The target was a uracil-DNA glycosylase-like domain-containing protein from Bacillota.

Target sequence: MSIRGFCPFVNGDSKILILGSFPSVKSREENFYYGNRQNRFWSTLAQIFGEKLPTTVEEKKSMLLKHNVALWDVVVECEIEGSLDANIKNAVVCDMTQIFKTADIKRIFLNGGAAKKYFKKAYPNLMAITDCLPSTSPANAKFDFKIWKKTLTSALAERGKQ

Starting minibinder: MSEEDKKKARERSEEVFERLKDVEDPELKEIAKRMRELAKKMIEVFELEKFERKLRKFVIAHGLALASGDVDEAYKLLKEVEKAIESQ

Structure prediction before any mutation:
């Protein structure tokens, strides 16, 4: 039985797009991205932005909007057991046209290897404006905050140009 | 643009167009070939920020065209760049 993920969190001011693979069970239960308290996503963004760690969905949305960050997932519908990306089957990939119609996205970031796999297959040419980042999942023992900080800081500087 | 900026623009252009040169669609291949030549001219007449914006818009239009089969936006951007260069 297929499960749908989230609609994109994006508006006309968004400049950076971060794509995961598919929402975890905890994220679907909370009805917002990266809901597992052990996921490093929110603490990583907050540290990079110099912000207080957001704990409510409203605080998370506010931080994203303040910094012109959009969120989505590469897989928008699939069959999955639990939260592991390896269990994704029969994936339906996101339609990037609506993102680019809504916002002038300058950089795309893929959070983890599954997001990279599906996105590169569907949109190989968009990889030219895309960076791959180590998964923020608690399951990723090789998470590297320095890579996230270096890469996003460069994109934040470019966000202010034009 | 400065010589440092020109170096960045040339490196960026090479990275982009190496990814695009092997597309199977003959029309998209020709559009990318034409845009690659225009990028050399953009480097000589635009500031880095304008170059990067034009190149990014092209990458997006070309990438969506590859997925959808609709090349109209990629052609439109090619023509806009040609016109912008000529107005310098």
């Amino acid at each position: 039985m297929s499960i749908r993920g989230f609609c994109p969190f994006v508006n006309g001011d968004s400049k950076i797009l971060i794509l995961g693979s598919f929402p975890s069970v905890k994220s679907r239960e909370e009805n917002f991205y990266y809901g597992n308290r052990q996921n490093r996503f929110w603490s990583t963004l907050a540290q990079i932005f110099g912000e207080k760690l957001p704990t409510t969905v409203e605080e998370k949305k506010s931080m994203l909007l303040k910094h012109n960050v959009a969120l989505w997932d590469v897989v928008v519908e699939c069959e999955i057991e639990g939260s592991l990306d390896a269990n994704i089957k029969n994936a339906v990939v996101c339609d990037m046209t609506q993102i680019f119609k809504t916002a002038d996205i300058k950089r795309i970031f893929l959070n983890g290897g599954a997001a990279k796999k599906y996105f590169k297959k569907a949109y190989p040419n968009l990889m030219a404006i895309t960076d791959c980042l180590p998964s923020t999942s608690p399951a990723n023992a090789k998470f590297d905050f320095k890579i996230w900080k270096k890469t996003l800081t460069s994109a934040l500087a470019e966000r202010g140009k034009q | 643009m400065s010589e440092e900026d020109k170096k960045k623009a040339r490196e960026r252009s090479e990275e982009v167009f190496e990814r695009l040169k092997d597309v199977e669609d003959p029309e998209l291949k020709e559009i990318a070939k034409r845009m690659r030549e225009l990028a050399k001219k953009m480097i000589e007449v635009f500031e880095l920020e304008k170059f990067e914006r034009k190149l990014r818009k092209f990458v997006i239009a070309h990438g969506l065209a590859l997925a959808s089969g609709d090349v109209d936006e990629a052609y439109k951007l090619l023509k806009e760049v040609e016109k912008a260069i000529e107005s310098q």

All structures and effects on binding described here were inferred from computed predictions, and none was measured.

The first step was R12S/R19I/V23Y, which appeared to strongly disfavor binding. In the binder's first helix, R12 had hydrogen-bonded to the backbone of target A128 and R19 had rested against target M127 and A128, while V23, in a loop, only grazed target N125. The variant could not be placed reliably, so no single mutation could be blamed.

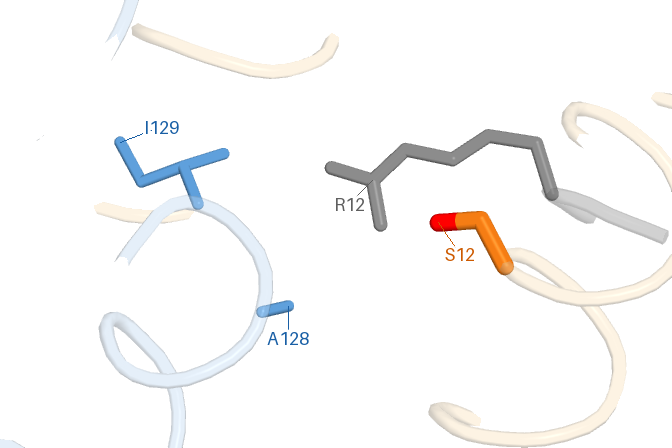
R12S overlaid on the parent's pose near target A128 and I129, with the old side chain gray, the new one orange and target residues blue. Throughout, dashed lines are the polar contacts of just the one model drawn; a bond that most other predictions lack is treated as absent in the text.

When E49R/R56M/V59A was introduced into helix 3, predicted binding was greatly weakened. Binder E49 had touched target K161, R56 had formed a salt bridge with target D104, and V59 had sat against target A128 and I129. No dependable pose emerged, but methionine cannot form that bridge and alanine offers less nonpolar surface.

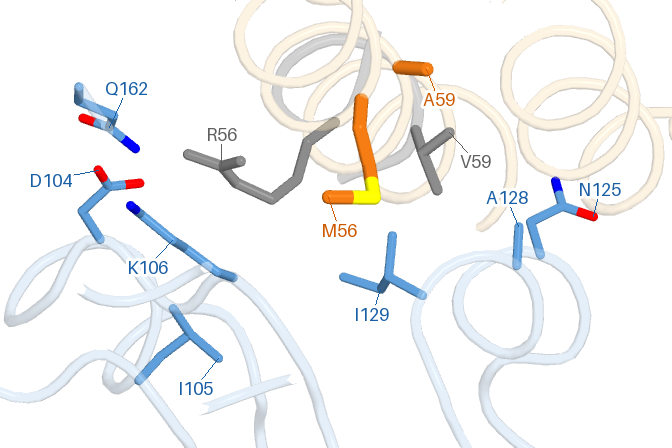
R56M/V59A overlaid on the parent's pose near target D104, K106, A128 and I129.

With L20K/R53E/L64I in place, predicted binding fell. Binder L20 had leaned on target N125, which lysine hardly reached, and position 53 lost a faint contact with target Q162. I64 kept target T97 and F100 but missed M96, perhaps because isoleucine branches closer to the backbone than leucine. A new contact between binder V59 and target L126 did not compensate.

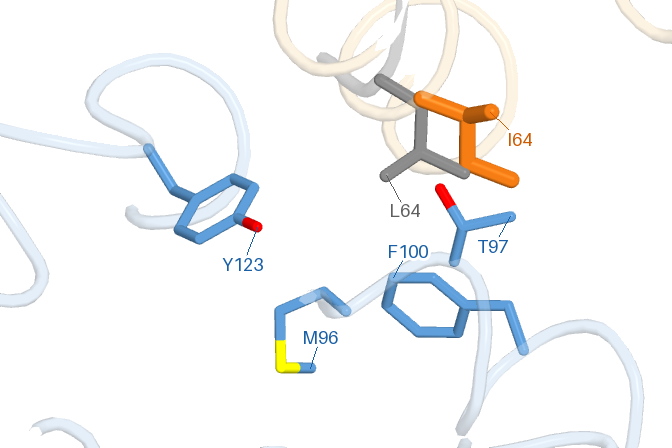
L64I beside target M96, T97, F100 and Y123.

Taken on its own, V59P appeared very unfavorable for binding, and left no reliable pose. Proline lacks the amide hydrogen a helix needs, so it probably distorted helix 3 just where valine had met target A128 and I129.

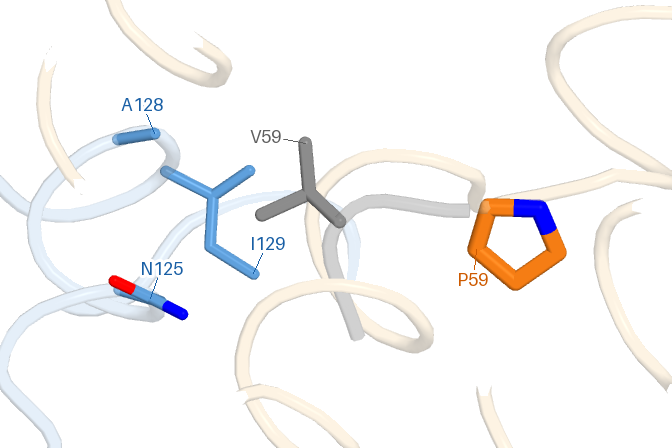
V59P overlaid on the parent's pose near target N125, A128 and I129.

Introducing E49T/K57W/I60N severely weakened predicted binding. Besides changing E49, it removed binder K57's salt bridge to target D104 and put a polar amide where I60 had nestled against target F100 and I129. Either loss could have mattered, but the new pose was too uncertain to tell.

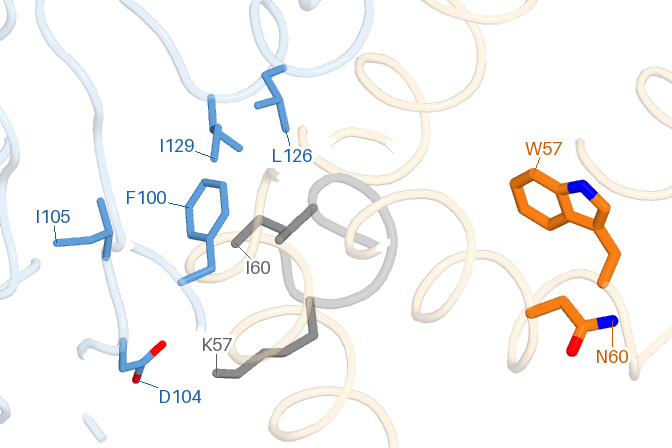
I60N/K57W overlaid on the parent's pose near target F100, D104 and I129.

With E52K in place, predicted binding rose, and this variant became the parent sequence. The glutamate in helix 3 had made no consistent contact, whereas lysine lay against Q162 at the target's C-terminus. A positive charge may also have been a better neighbor for target E158, although no salt bridge was seen.

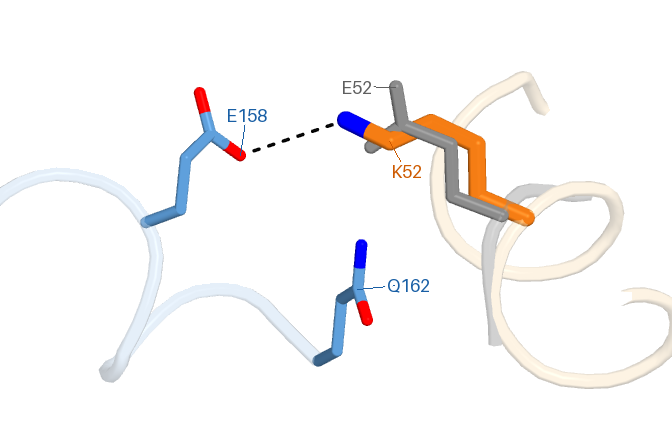
E52K with target E158 and Q162.

H62F alone appeared to disfavor binding heavily. The binder's histidine had hydrogen-bonded to target N125, and phenylalanine, with no polar side-chain atoms, only brushed it. Binder V59 gained contact with target L126, but in this parent sequence the lost bond apparently mattered more.

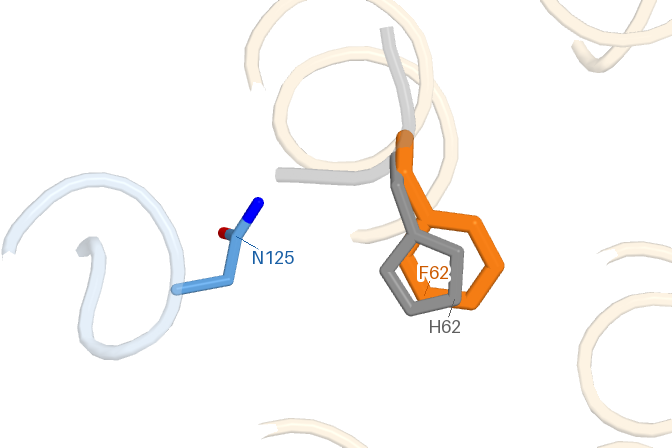
H62F next to target N125.

When R19I/L66N was introduced, predicted binding improved greatly, and both mutations were carried forward. Binder I19 covered target M127 and A128 as arginine had, but with a compact, uncharged side chain suited to those nonpolar residues. In helix 3, position 66 moved from target P124 to N125, and binder H62 added a backbone hydrogen bond to N125. The gain could not be divided between the mutations, but it suggested that R19I need not have caused the first step's loss.

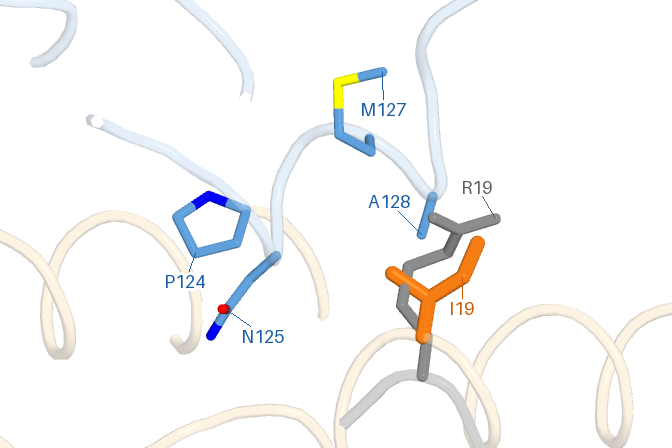
R19I with target P124, N125, M127 and A128.

With E49R/R56E/V59E in place, predicted binding dropped steeply and no credible pose remained. Arginine at binder position 49 might have eased repulsion from target E158. However, E56 would have faced the like charge of target D104, and E59 would have pressed a charge against nonpolar A128 and I129.

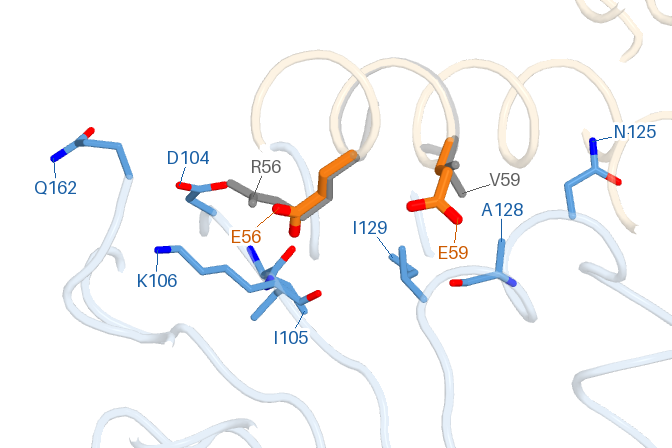
R56E/V59E overlaid on the parent's pose near target D104, K106, A128 and I129.

As a pair, R56H/N66G appeared strongly unfavorable for binding. Binder H56 hydrogen-bonded to the backbone of target I105 and touched K106 and I129, but the salt bridge to D104 was gone. G66 retained little contact with target N125, and binder I60 lost target I129. Glycine may also have loosened the helix.

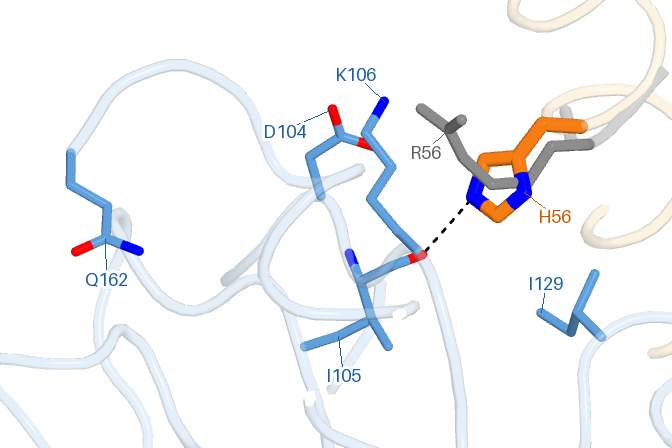
R56H among target D104, I105, K106 and I129.

Introducing R53H/K57N/I60V greatly weakened predicted binding, with no trustworthy pose. Binder R53 had been resting on target Q162, and K57 had paired with target D104. Even the conservative I60V would have shortened the side chain reaching target F100 and I129, though its effect could not be separated from the loss of the positive charges.

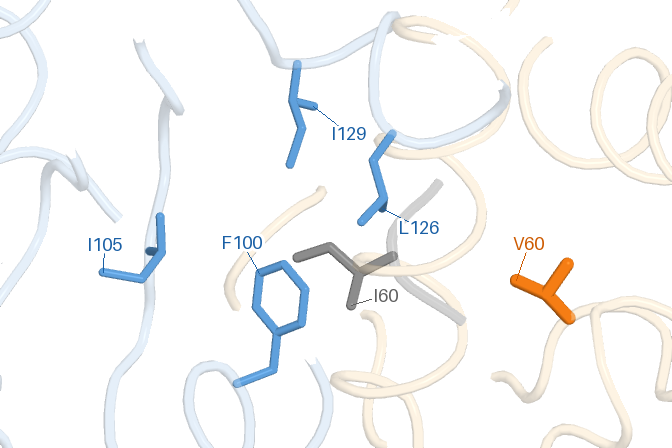
I60V overlaid on the parent's pose near target F100, I105, L126 and I129.

With R12P/L20I in place, predicted binding fell sharply. Binder I20 still met target N125, but P12 lost arginine's hydrogen bond to the backbone of target A128. Binder H62 also lost its backbone bond to N125, and N66 its contact there, so a proline in helix 1 may have disturbed the fit well beyond its own position.

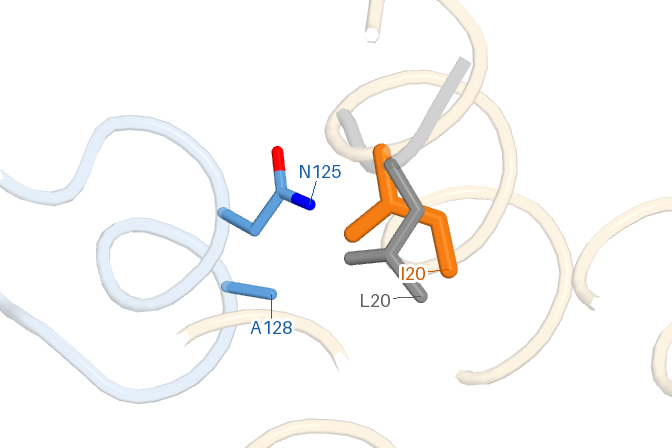
L20I near target N125 and A128.

On its own, G63N appeared to disfavor binding strongly. This glycine in helix 3 had lightly touched target Y123, N125 and L126. The variant had no reliable pose, and a likely explanation was that the helix passed too close to the target to leave room for asparagine.

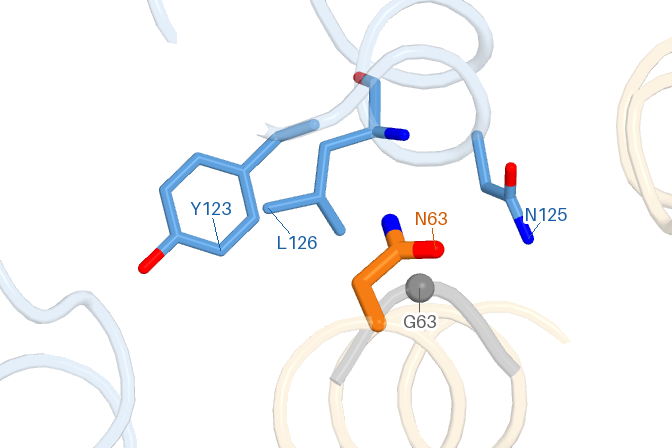
G63N overlaid on the parent's pose near target Y123, N125 and L126.

When R53E/H62F/D72K was introduced, predicted binding improved, and the variant became the parent sequence. Binder F62 gave up histidine's hydrogen bonds but lay against target N125. E53 lost target Q162, and position 72, in helix 4, had no lasting contact before or after. Elsewhere, binder I19 shifted from target M127 to N125, and R56 gained a hydrogen bond to the backbone of target I105, while E49 lost target K161 and N66 no longer packed against N125.

The contacts did not clearly explain the gain. H62F had been costly alone and R53E had been part of a losing set, so their effects may have depended on the accompanying mutations, including the earlier R19I/L66N around target N125.

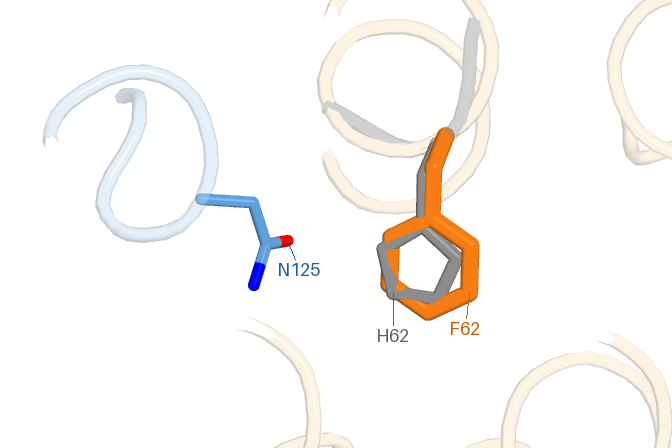
H62F beside target N125.

With K52F/A67E in place, predicted binding declined. Binder K52 had been just within reach of target E158, and phenylalanine found no regular partner. E67, in helix 3, still touched target Y123 as alanine had. The small contact changes left the cause unclear, though both mutations made the binder more negative.

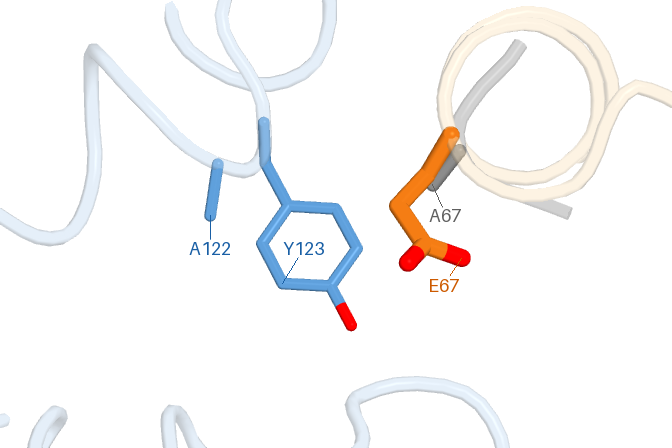
A67E with target A122 and Y123.

Taken alone, V59N appeared highly unfavorable for binding and gave no dependable pose. Asparagine is close to valine in size, but polar and poorly suited to target A128 and I129. Every variant that replaced V59 had fared badly, consistent with a need for a nonpolar side chain that filled the site without disrupting the helix.

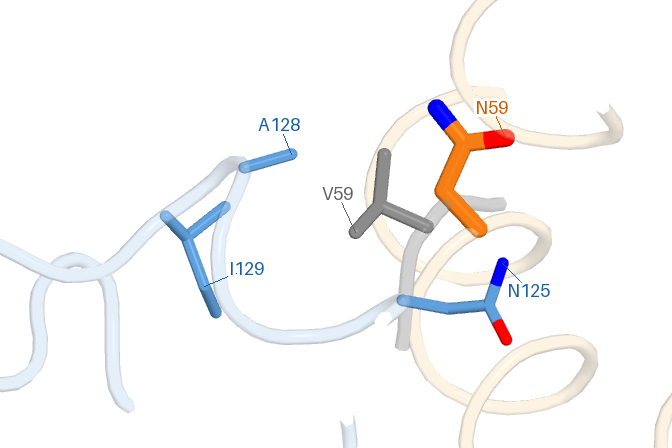
V59N overlaid on the parent's pose near target N125, A128 and I129.

When E49N/R56Y was introduced, predicted binding was much weaker. Binder N49 removed a like-charge pairing with target E158, but Y56 traded arginine's contacts with target D104, I105 and K106 for contact with I129. Binder K57 lost its own bridge to D104 as well. Binder V16 reached target A128 and R12 moved away from target R107, yet these changes apparently could not offset leaving D104 unpaired.

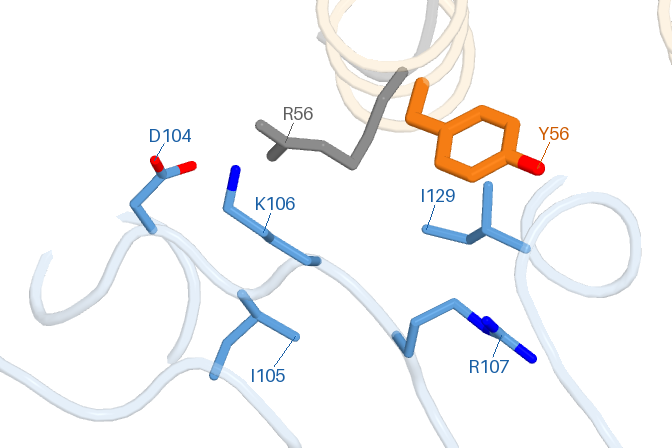
R56Y among target D104, I105, K106, R107 and I129.

The best design overall was the one produced by the R53E/H62F/D72K step, carrying R19I/E52K/R53E/H62F/L66N/D72K relative to the start. It was predicted to bind far better than the starting minibinder, with a confidently modelled interface.

Final sequence: MSEEDKKKARERSEEVFEILKDVEDPELKEIAKRMRELAKKMIEVFELEKFKEKLRKFVIAFGLANASGDVKEAYKLLKEVEKAIESQ

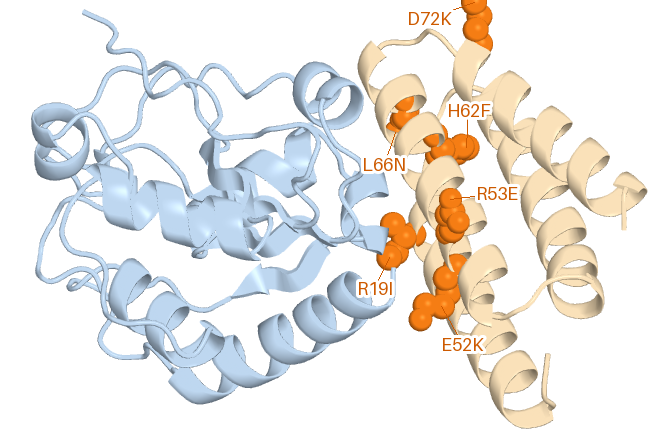
The final complex, with the target pale blue, the binder pale orange and side chains that differed from the start shown as orange spheres.

The predictions favored a binder whose third helix laid nonpolar side chains on the target: V59 against A128 and I129, I60 against F100 and I129, and L64 against M96, T97 and F100. They also favored keeping glycine at binder position 63 and the positive R56 and K57 beside target D104, with lysine preferred over glutamate at 52. Single mutations supported the choices at 52, 59 and 63, while the rest relied on combined changes.

Target N125 was the other focus. In the best model, binder I19, L20 and F62 surrounded it, and the N66 side chain and I19 backbone hydrogen-bonded to it, although phenylalanine at 62 was favored only alongside other mutations. Nearby, binder R12 bonded to the backbone of target A128 and binder A67 rested on target Y123. The predictions argued against proline in the contacting helices, polar residues at 59 or 60, added bulk at 63, and giving up the salt bridges to D104, even in exchange for new contacts.